# Editing a nanobody against an excisionase family protein

The target is an excisionase family DNA binding protein from *Deinococcus yavapaiensis* KR-236.

Target sequence: MSDGVPNVLSLSVTADVLGVSYETLRGQADRGHVACVQFTPRGKRWVRREEVERLARMLHVIPDFSHAL

Starting nanobody, numbered sequentially: QVQLQESGGGLVQAGGSLRLSCAASERLDSFDFSGWFRQGPGKEREFAAAISWSGRRTYYADSVKGRFTISRDNDKNTVYLQMNSLKPDDTAVYYCAAAVEEPGGGPDREKDYDYWGQGTQVTVSS

Modelled complex:
């Protein structure tokens, strides 16, 4: 059953969903520790929902996907 | 190419209010971060306010805190700057800026914004 949450979230939205500092998340992504997708060469980085859920488990937080709506 | 267009500037008496608008030629929700900068006479351009995609994170320069409110309406593809209790020192050209990805080093680094409007003049008379 779909909950209306997109399959990919920007880094900005991912930080809100995980309840973490955007600076920390962006730094981790810059260092290659967050699996990201870019659909265009200069486009924003996107995080797949399953990666957001993996990060949530690693951080021991409950993700709030209402921030992605 | 993305175009940003400011509007709502003008002449206002001290203590008055103005609302600036910034319309984007592409959907605003393709930009994770939007901001306003301003340049007063004889001054360098300075940060005024910024807002994240969700609106949950807003940022203000100390000089405007409590008087200015930034907001965004993704359905109208527009970012707003509500300016209350205006002072003569608020006289400046106000520039809208947008970044595809939210900056990591804080909201006030002009180099982290990808697109800029041409500016709208705000003049506050005493």
């Amino acid at each position: 059953m779909s909950d209306g949450v997109p399959n990919v979230l920007s880094l900005s939205v991912t930080a809100d969903v995980l309840g973490v500092s955007y600076e920390t998340l962006r730094g981790q992504a810059d260092r290659g520790h967050v699996a990201c997708v870019q659909f265009t060469p200069r486009g924003k980085r996107w995080v797949r929902r399953e990666e957001v859920e993996r990060l949530a488990r690693m951080l021991h937080v409950i993700p709030d996907f209402s921030h992605a709506l | 190419q993305v175009q940003l267009q400011e509007s709502g500037g003008g002449l206002v008496q001290a203590g008055g209010s103005l609302r600036l608008s910034c319309a984007a030629s592409e959907r605003l929700d393709s930009f994770d971060f939007s901001g306003w900068f301003r340049q007063g006479p004889g001054k360098e351009r300075e940060f005024a306010a910024a807002i994240s995609w969700s609106g949950r994170r807003t940022y203000y320069a100390d000089s405007v805190k409590g008087r200015f409110t930034i907001s965004r309406d993704n359905d109208k593809n527009t970012v707003y700057l509500q300016m209350n209790s205006l002072k003569p020192d608020d006289t400046a050209v106000y520039y809208c800026a947008a970044a595809v990805e939210e900056p990591g080093g804080g909201p006030d680094r002009e180099k982290d914004y990808d697109y800029w409007g041409q500016g709208t003049q705000v003049t506050v008379s005493s």

All structures are modeled, and every verdict on binding is predicted from them, not measured.

## Trial 1: Pro103 to Tyr

With Pro103 to Tyr installed in CDR3, the nanobody is predicted to be a far poorer binder than the starting design, the initial reference. The proline only grazes target Tyr22 and Arg26, yet the variant cannot be placed reliably. Added bulk or lost loop rigidity may be responsible.

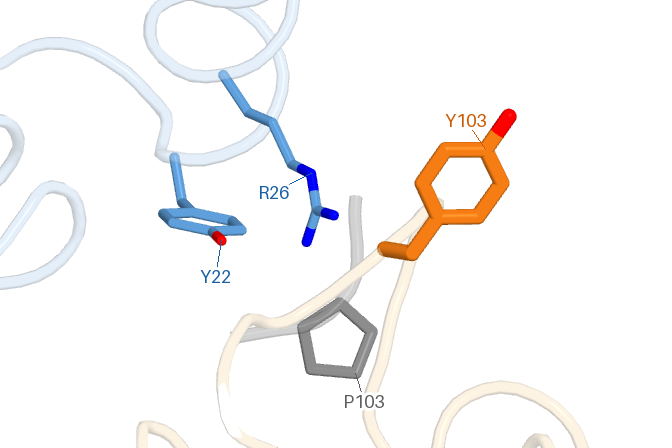
Pro103 to Tyr (old side chain gray, new orange) beside target Tyr22 and Arg26 (blue). The close-ups each come from a single predicted structure, whose polar contacts are dashed; the description keeps to bonds found in a majority of the models.

## Trial 2: Arg57 to Trp

Arg57 to Trp, in CDR2, greatly weakens predicted binding. Arginine hydrogen-bonds to the side chain and backbone of target Ser12 and forms a salt bridge with target Asp16. A neutral indole cannot supply that charge, which may explain why no dependable complex emerges.

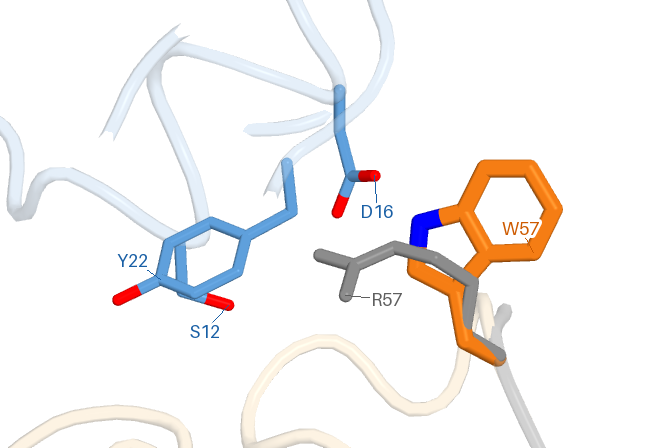
Arg57 to Trp, overlaid on the reference pose, with target Ser12, Asp16 and Tyr22.

## Trial 3: Arg56 to Val

Upon changing Arg56 to Val in CDR2, the complex is expected to form more readily. Valine gives up arginine's hydrogen bond to target His67 but still rests against that residue, and now against target Asp16. Binder Ser52 gains a hydrogen bond to Asp16 and binder Ser54 settles against it, although binder Glu101 loses its bond to the target Arg45 backbone. The smaller side chain seems to let CDR2 sit closer. This design becomes the reference.

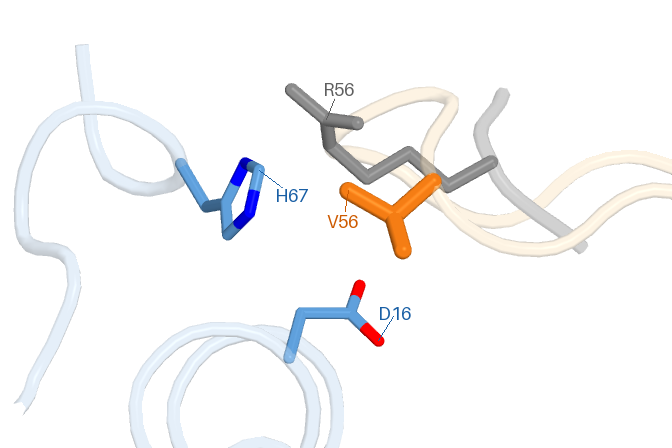
Arg56 to Val with target Asp16 and His67.

## Trial 4: Asp32 to Asn

With Asp32 to Asn introduced in CDR1, predicted affinity falls steeply. On the target, the aspartate hydrogen-bonds to Ser10, lies against Ser12 and pairs with the charge of Lys44. Asparagine is similar in shape yet leaves the placement uncertain, suggesting that the charge matters.

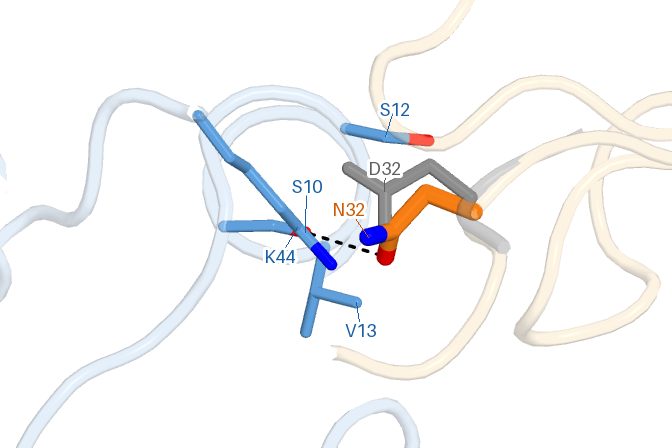
Asp32 to Asn with target Ser10, Ser12, Val13 and Lys44.

## Trial 5: Asp29 to Tyr and Glu102 to Met

Asp29 to Tyr and Glu102 to Met have this joint effect: they sharply lower predicted affinity. Asp29 in CDR1 has no lasting target contact, whereas Glu102 in CDR3 hydrogen-bonds to target Ser12 and, through its backbone, to target Tyr22. No trustworthy complex results. Losing the glutamate is the likelier cause, but the edits are not separated.

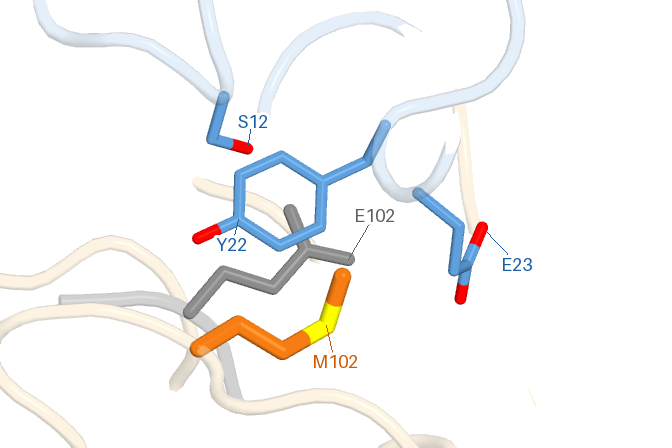
Glu102 to Met with target Ser12, Tyr22 and Glu23.

## Trial 6: Ser54 to Asn

With Ser54 to Asn in CDR2, the nanobody is expected to prove a much inferior binder. Serine hydrogen-bonds to target Asp16 while nestling against it and target His67. Asparagine can also donate hydrogen bonds, so the variant's unresolved placement may reflect a lack of room.

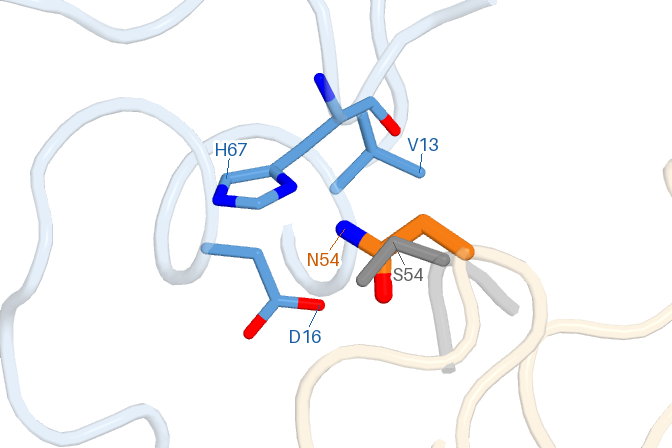
Ser54 to Asn, overlaid on the reference pose, with target Val13, Asp16 and His67.

## Trial 7: Glu102 to Arg

Glu102 to Arg severely weakens modeled binding. Glutamate fits against target Ser12 and Tyr22, while arginine yields no credible arrangement. The longer, positive side chain probably cannot replace the hydrogen bond to Ser12, and nearby target Arg26 may repel it.

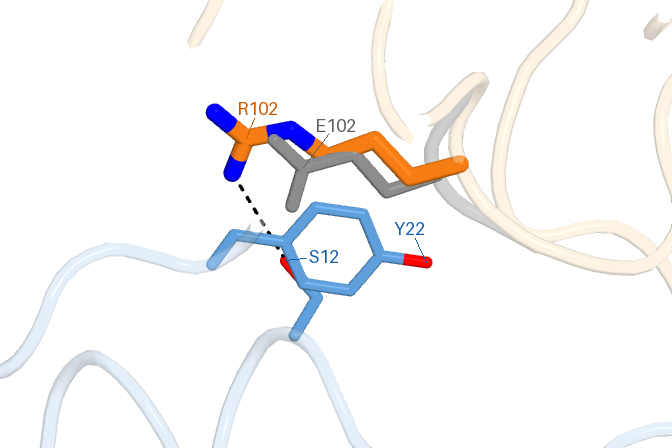
Glu102 to Arg with target Ser12 and Tyr22.

## Trial 8: Ser54 to Tyr

After the edit Ser54 to Tyr, the complex is predicted to form far less readily. Tyrosine keeps a hydroxyl but carries it well beyond where serine meets target Asp16, and its contacts cannot be assigned. As with asparagine, size is the likely obstacle.

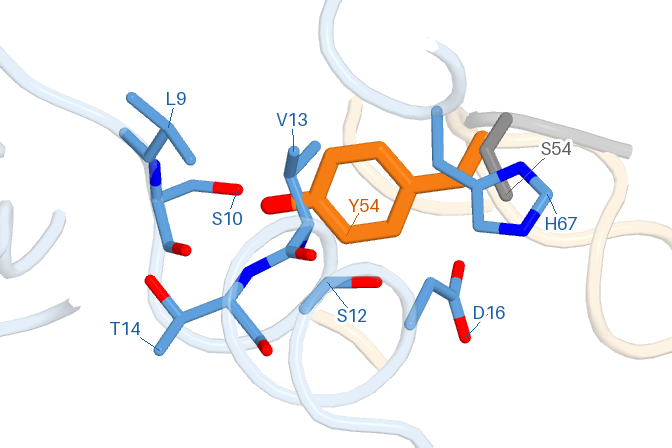
Ser54 to Tyr, overlaid on the reference pose, with target residues including Val13, Asp16 and His67.

## Trial 9: Ser52 to Glu

With Ser52 to Glu introduced in CDR2, computed affinity drops sharply. Serine hydrogen-bonds to target Asp16, whereas glutamate would bring a second negative charge close to it. Repulsion or crowding could explain the absence of a well-defined complex.

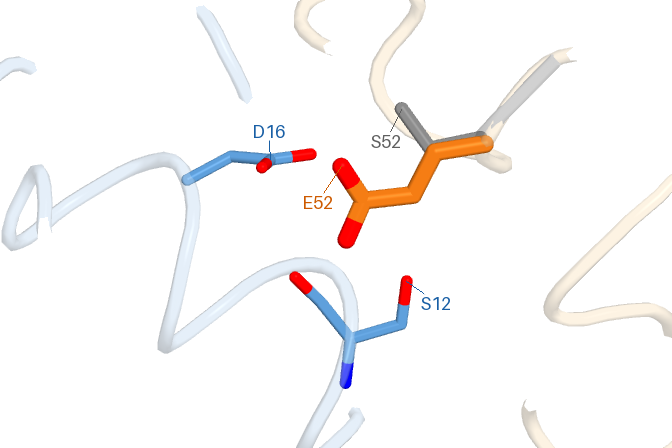
Ser52 to Glu, overlaid on the reference pose, with target Ser12 and Asp16.

## Trial 10: Ser30 to Glu

Here is what Ser30 to Glu does: it keeps predicted affinity about the same. Either CDR1 residue bonds to target Lys44 through its own backbone, so the side chain plausibly matters little. Binder Glu101 regains its bond to the target Arg45 backbone, but the edit is not carried forward.

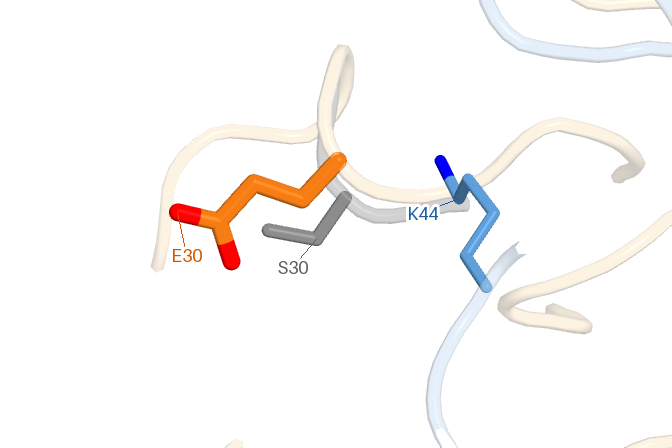
Ser30 to Glu with target Lys44.

## Trial 11: Ser52 to Asn and Pro103 to Tyr

With Ser52 to Asn and Pro103 to Tyr installed, the nanobody is modeled as a far worse binder. The serine bonds to target Asp16 and the proline brushes target Tyr22; the variant has no reliable placement. Tyr103 alone is damaging in trial 1, so little can be inferred about Asn52.

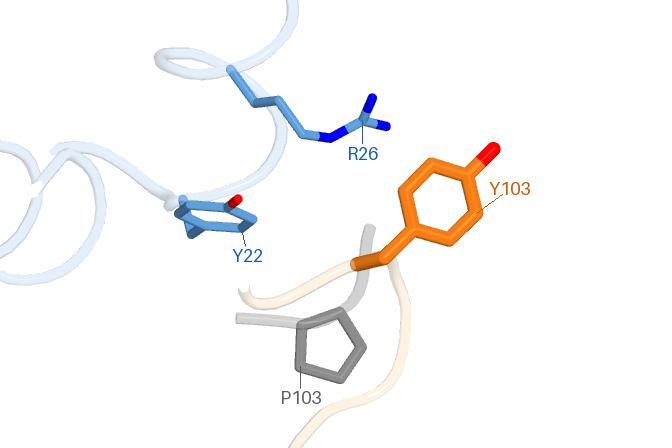
Pro103 to Tyr with target Tyr22 and Arg26.

## Trial 12: Asp32 to Ser

Asp32 to Ser greatly weakens predicted binding. Serine cannot form aspartate's salt bridge to target Lys44 and may fall short of target Ser10. The geometry is again uncertain, and both neutral replacements point to a need for the carboxylate.

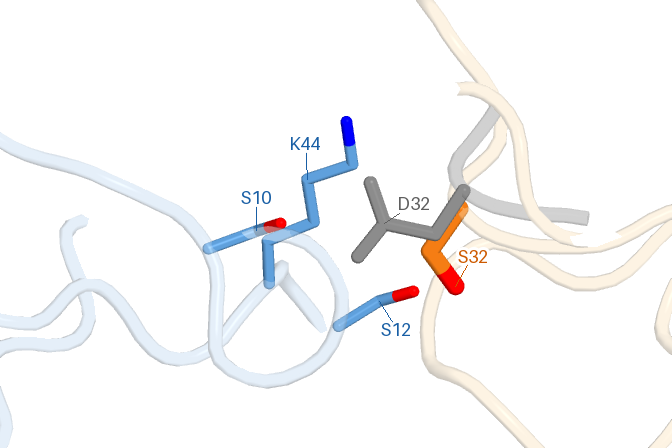
Asp32 to Ser with target Ser10, Ser12 and Lys44.

## Trial 13: Leu28 to Ser and Ser30 to Leu

Upon changing Leu28 to Ser and Ser30 to Leu, the complex is expected to form more readily. Position 28 has no persistent target contact before or after, and position 30 keeps its backbone bond to target Lys44. Binder Asp29 adds another backbone bond to that lysine, suggesting a shift in CDR1, although neither edit can be credited alone. Both enter the reference.

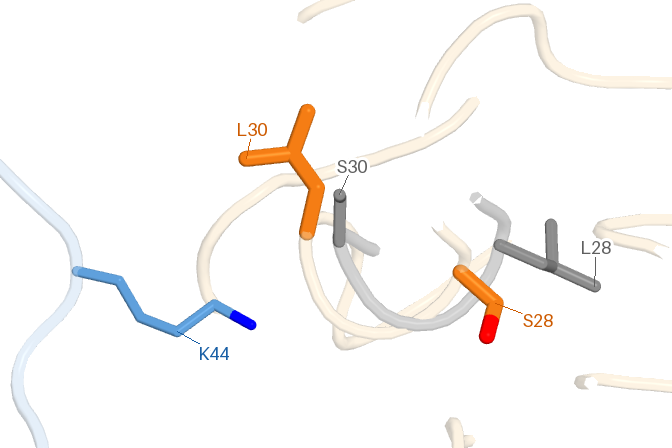
Leu28 to Ser and Ser30 to Leu with target Lys44.

## Trial 14: Arg57 to Met

With Arg57 to Met introduced, modeled affinity plunges. Methionine is long and flexible but lacks the guanidinium group that engages target Ser12 and Asp16. As with tryptophan, no convincing complex appears, suggesting that hydrophobic bulk cannot replace these polar contacts.

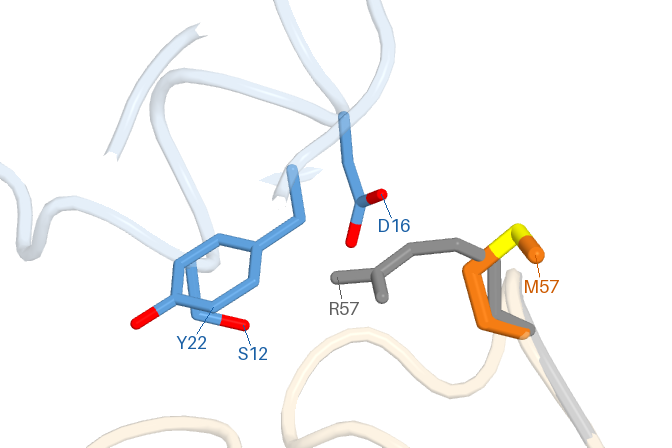
Arg57 to Met, overlaid on the reference pose, with target Ser12, Asp16 and Tyr22.

## Trial 15: Arg57 to Lys and Glu101 to Asp

Arg57 to Lys and Glu101 to Asp give this result: much lower predicted affinity. In the reference, Arg57 links target Ser12 and Asp16, while Glu101 in CDR3 engages both the charge and the backbone of target Arg45. Both edits preserve charge, yet the variant cannot be positioned with confidence. Reach or shape probably matters at one or both sites.

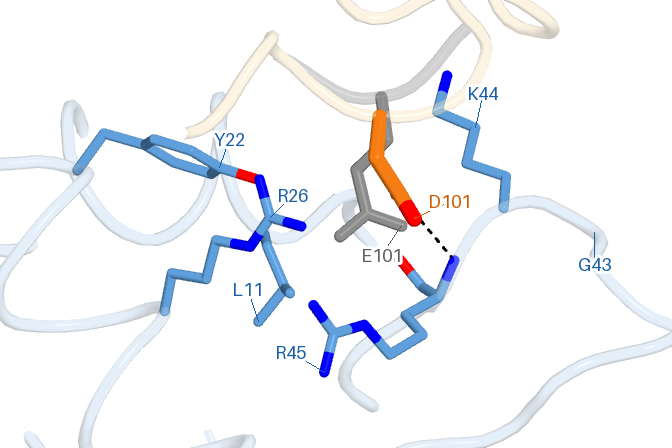
Glu101 to Asp with target residues including Arg26, Lys44 and Arg45.

## Trial 16: Gly104 to Glu

With Gly104 to Glu in CDR3, the nanobody is predicted to be an inferior binder. Glycine skims target Tyr22, Glu23 and Arg26, while glutamate leans on Arg26. However, binder Glu101 loses its salt bridge to target Arg45, binder Glu102 its backbone bond to Arg26, and binder Val56 its contact with target Asp16. The new contact apparently costs more than it contributes.

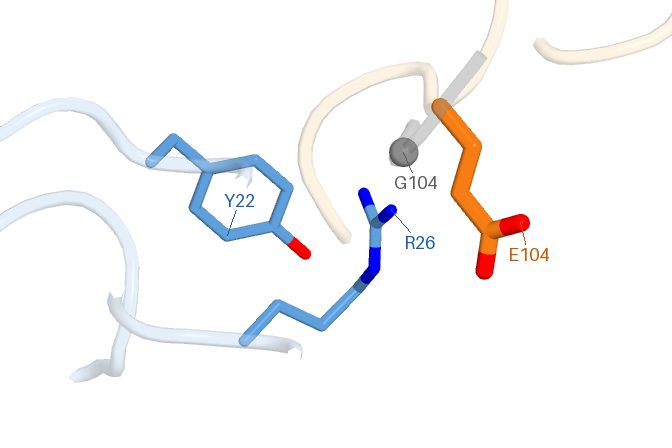
Gly104 to Glu with target Tyr22 and Arg26.

## Trial 17: Phe33 to Leu

Phe33 to Leu, in CDR1, strengthens predicted binding. Neither residue contacts the target consistently, so direct contacts do not explain the gain. The backbone of binder Gly105 gains a hydrogen bond to target Glu23, while binder Asp29 loses its bond to target Lys44, perhaps because the loops repack. Leu33 joins the reference.

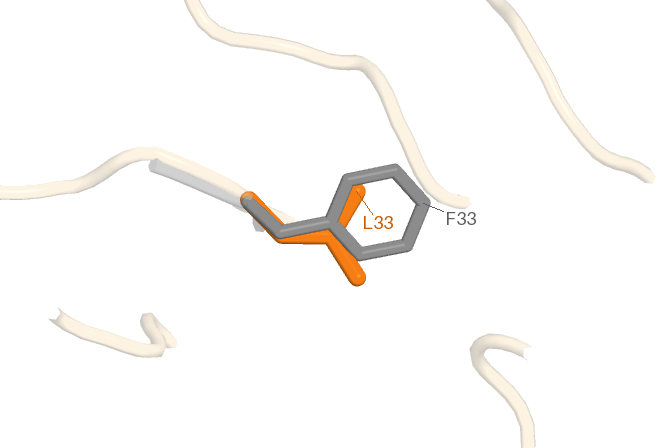
Phe33 to Leu, with no target residue near enough to draw.

## Trial 18: Pro103 to Ala

After the edit Pro103 to Ala, the complex is expected to form less readily. Both residues make only glancing contact with target Tyr22, Glu23 and Arg26, which leaves the decline unexplained. Proline's restraint on the loop backbone would account for its advantage over both alanine and tyrosine.

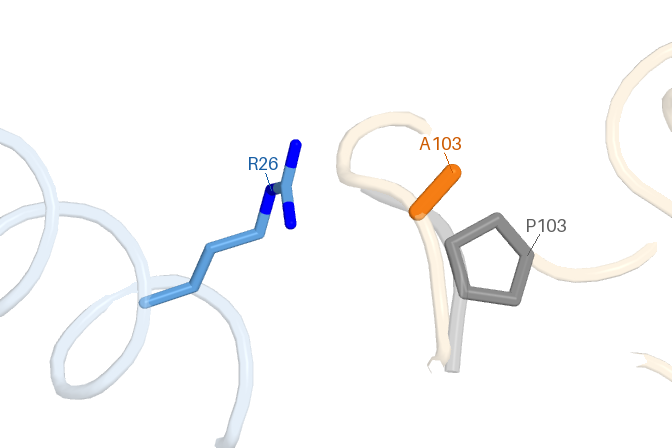
Pro103 to Ala with target Arg26.

## Trial 19: Arg57 to Lys and Gly104 to Ser

With Arg57 to Lys and Gly104 to Ser introduced, computed affinity falls far below that of the reference. Lysine retains the salt bridge to target Asp16 but not the hydrogen bond to target Ser12. Ser104, like glycine, only grazes target Glu23 and Arg26.

Binder Glu101 loses its salt bridges to target Arg26 and Arg45, and binder Glu102 its backbone bond to Arg26. Their new packing against target Lys44 and Ser12, respectively, does not appear to compensate. Either edit could be responsible.

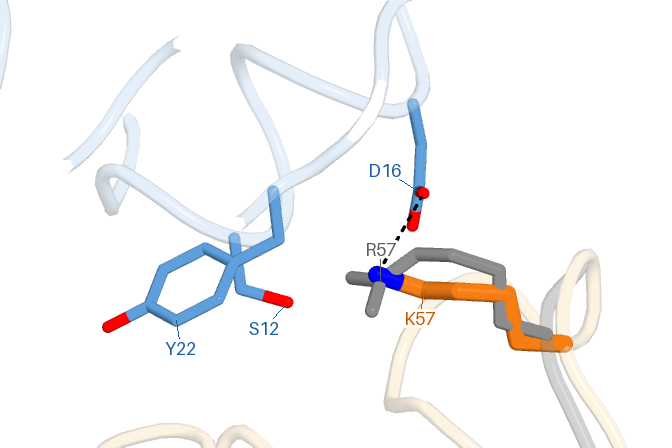
Arg57 to Lys with target Ser12, Asp16 and Tyr22.

## The final design and what the predictions favor

The best design carries Arg56 to Val, Leu28 to Ser, Ser30 to Leu and Phe33 to Leu. Its interface is modeled with confidence, and it is predicted to bind far better than the starting nanobody.

Final sequence: QVQLQESGGGLVQAGGSLRLSCAASERSDLFDLSGWFRQGPGKEREFAAAISWSGVRTYYADSVKGRFTISRDNDKNTVYLQMNSLKPDDTAVYYCAAAVEEPGGGPDREKDYDYWGQGTQVTVSS

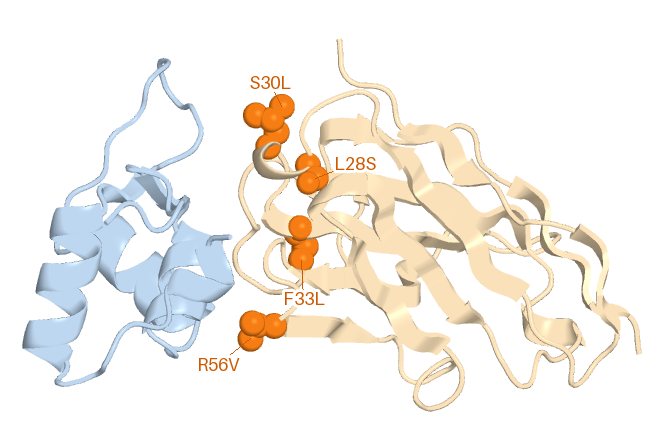
The final complex, with the target pale blue, the binder pale orange and side chains that differ from the start as orange spheres.

In CDR1, the predictions favor a carboxylate at position 32, facing target Ser10 and Lys44. Position 30 works through its backbone and tolerates varied side chains. Leu30 helps when paired with Ser28, and Leu33 seems to help indirectly.

In CDR2, they favor small hydrogen-bond donors at 52 and 54, a compact valine at 56 and arginine at 57, all gathered around target Asp16. Binder Trp53, never edited, covers hydrophobic target Val13, Ala68 and Leu69.

In CDR3, they favor glutamate at 101 for target Arg26 and Arg45, although that position is never edited alone, and at 102 for target Ser12 and Tyr22. Pro103 and Gly104 probably preserve the loop's shape, while the backbones of Val100 and Gly105 bond to target Lys44 and Glu23, respectively.

The predictions argue against neutralizing binder positions 32 or 57, reversing the charge at 102, placing an acid at 52, replacing Pro103, or enlarging 54 or 104. They favor keeping this polar network intact and adjusting the residues around it.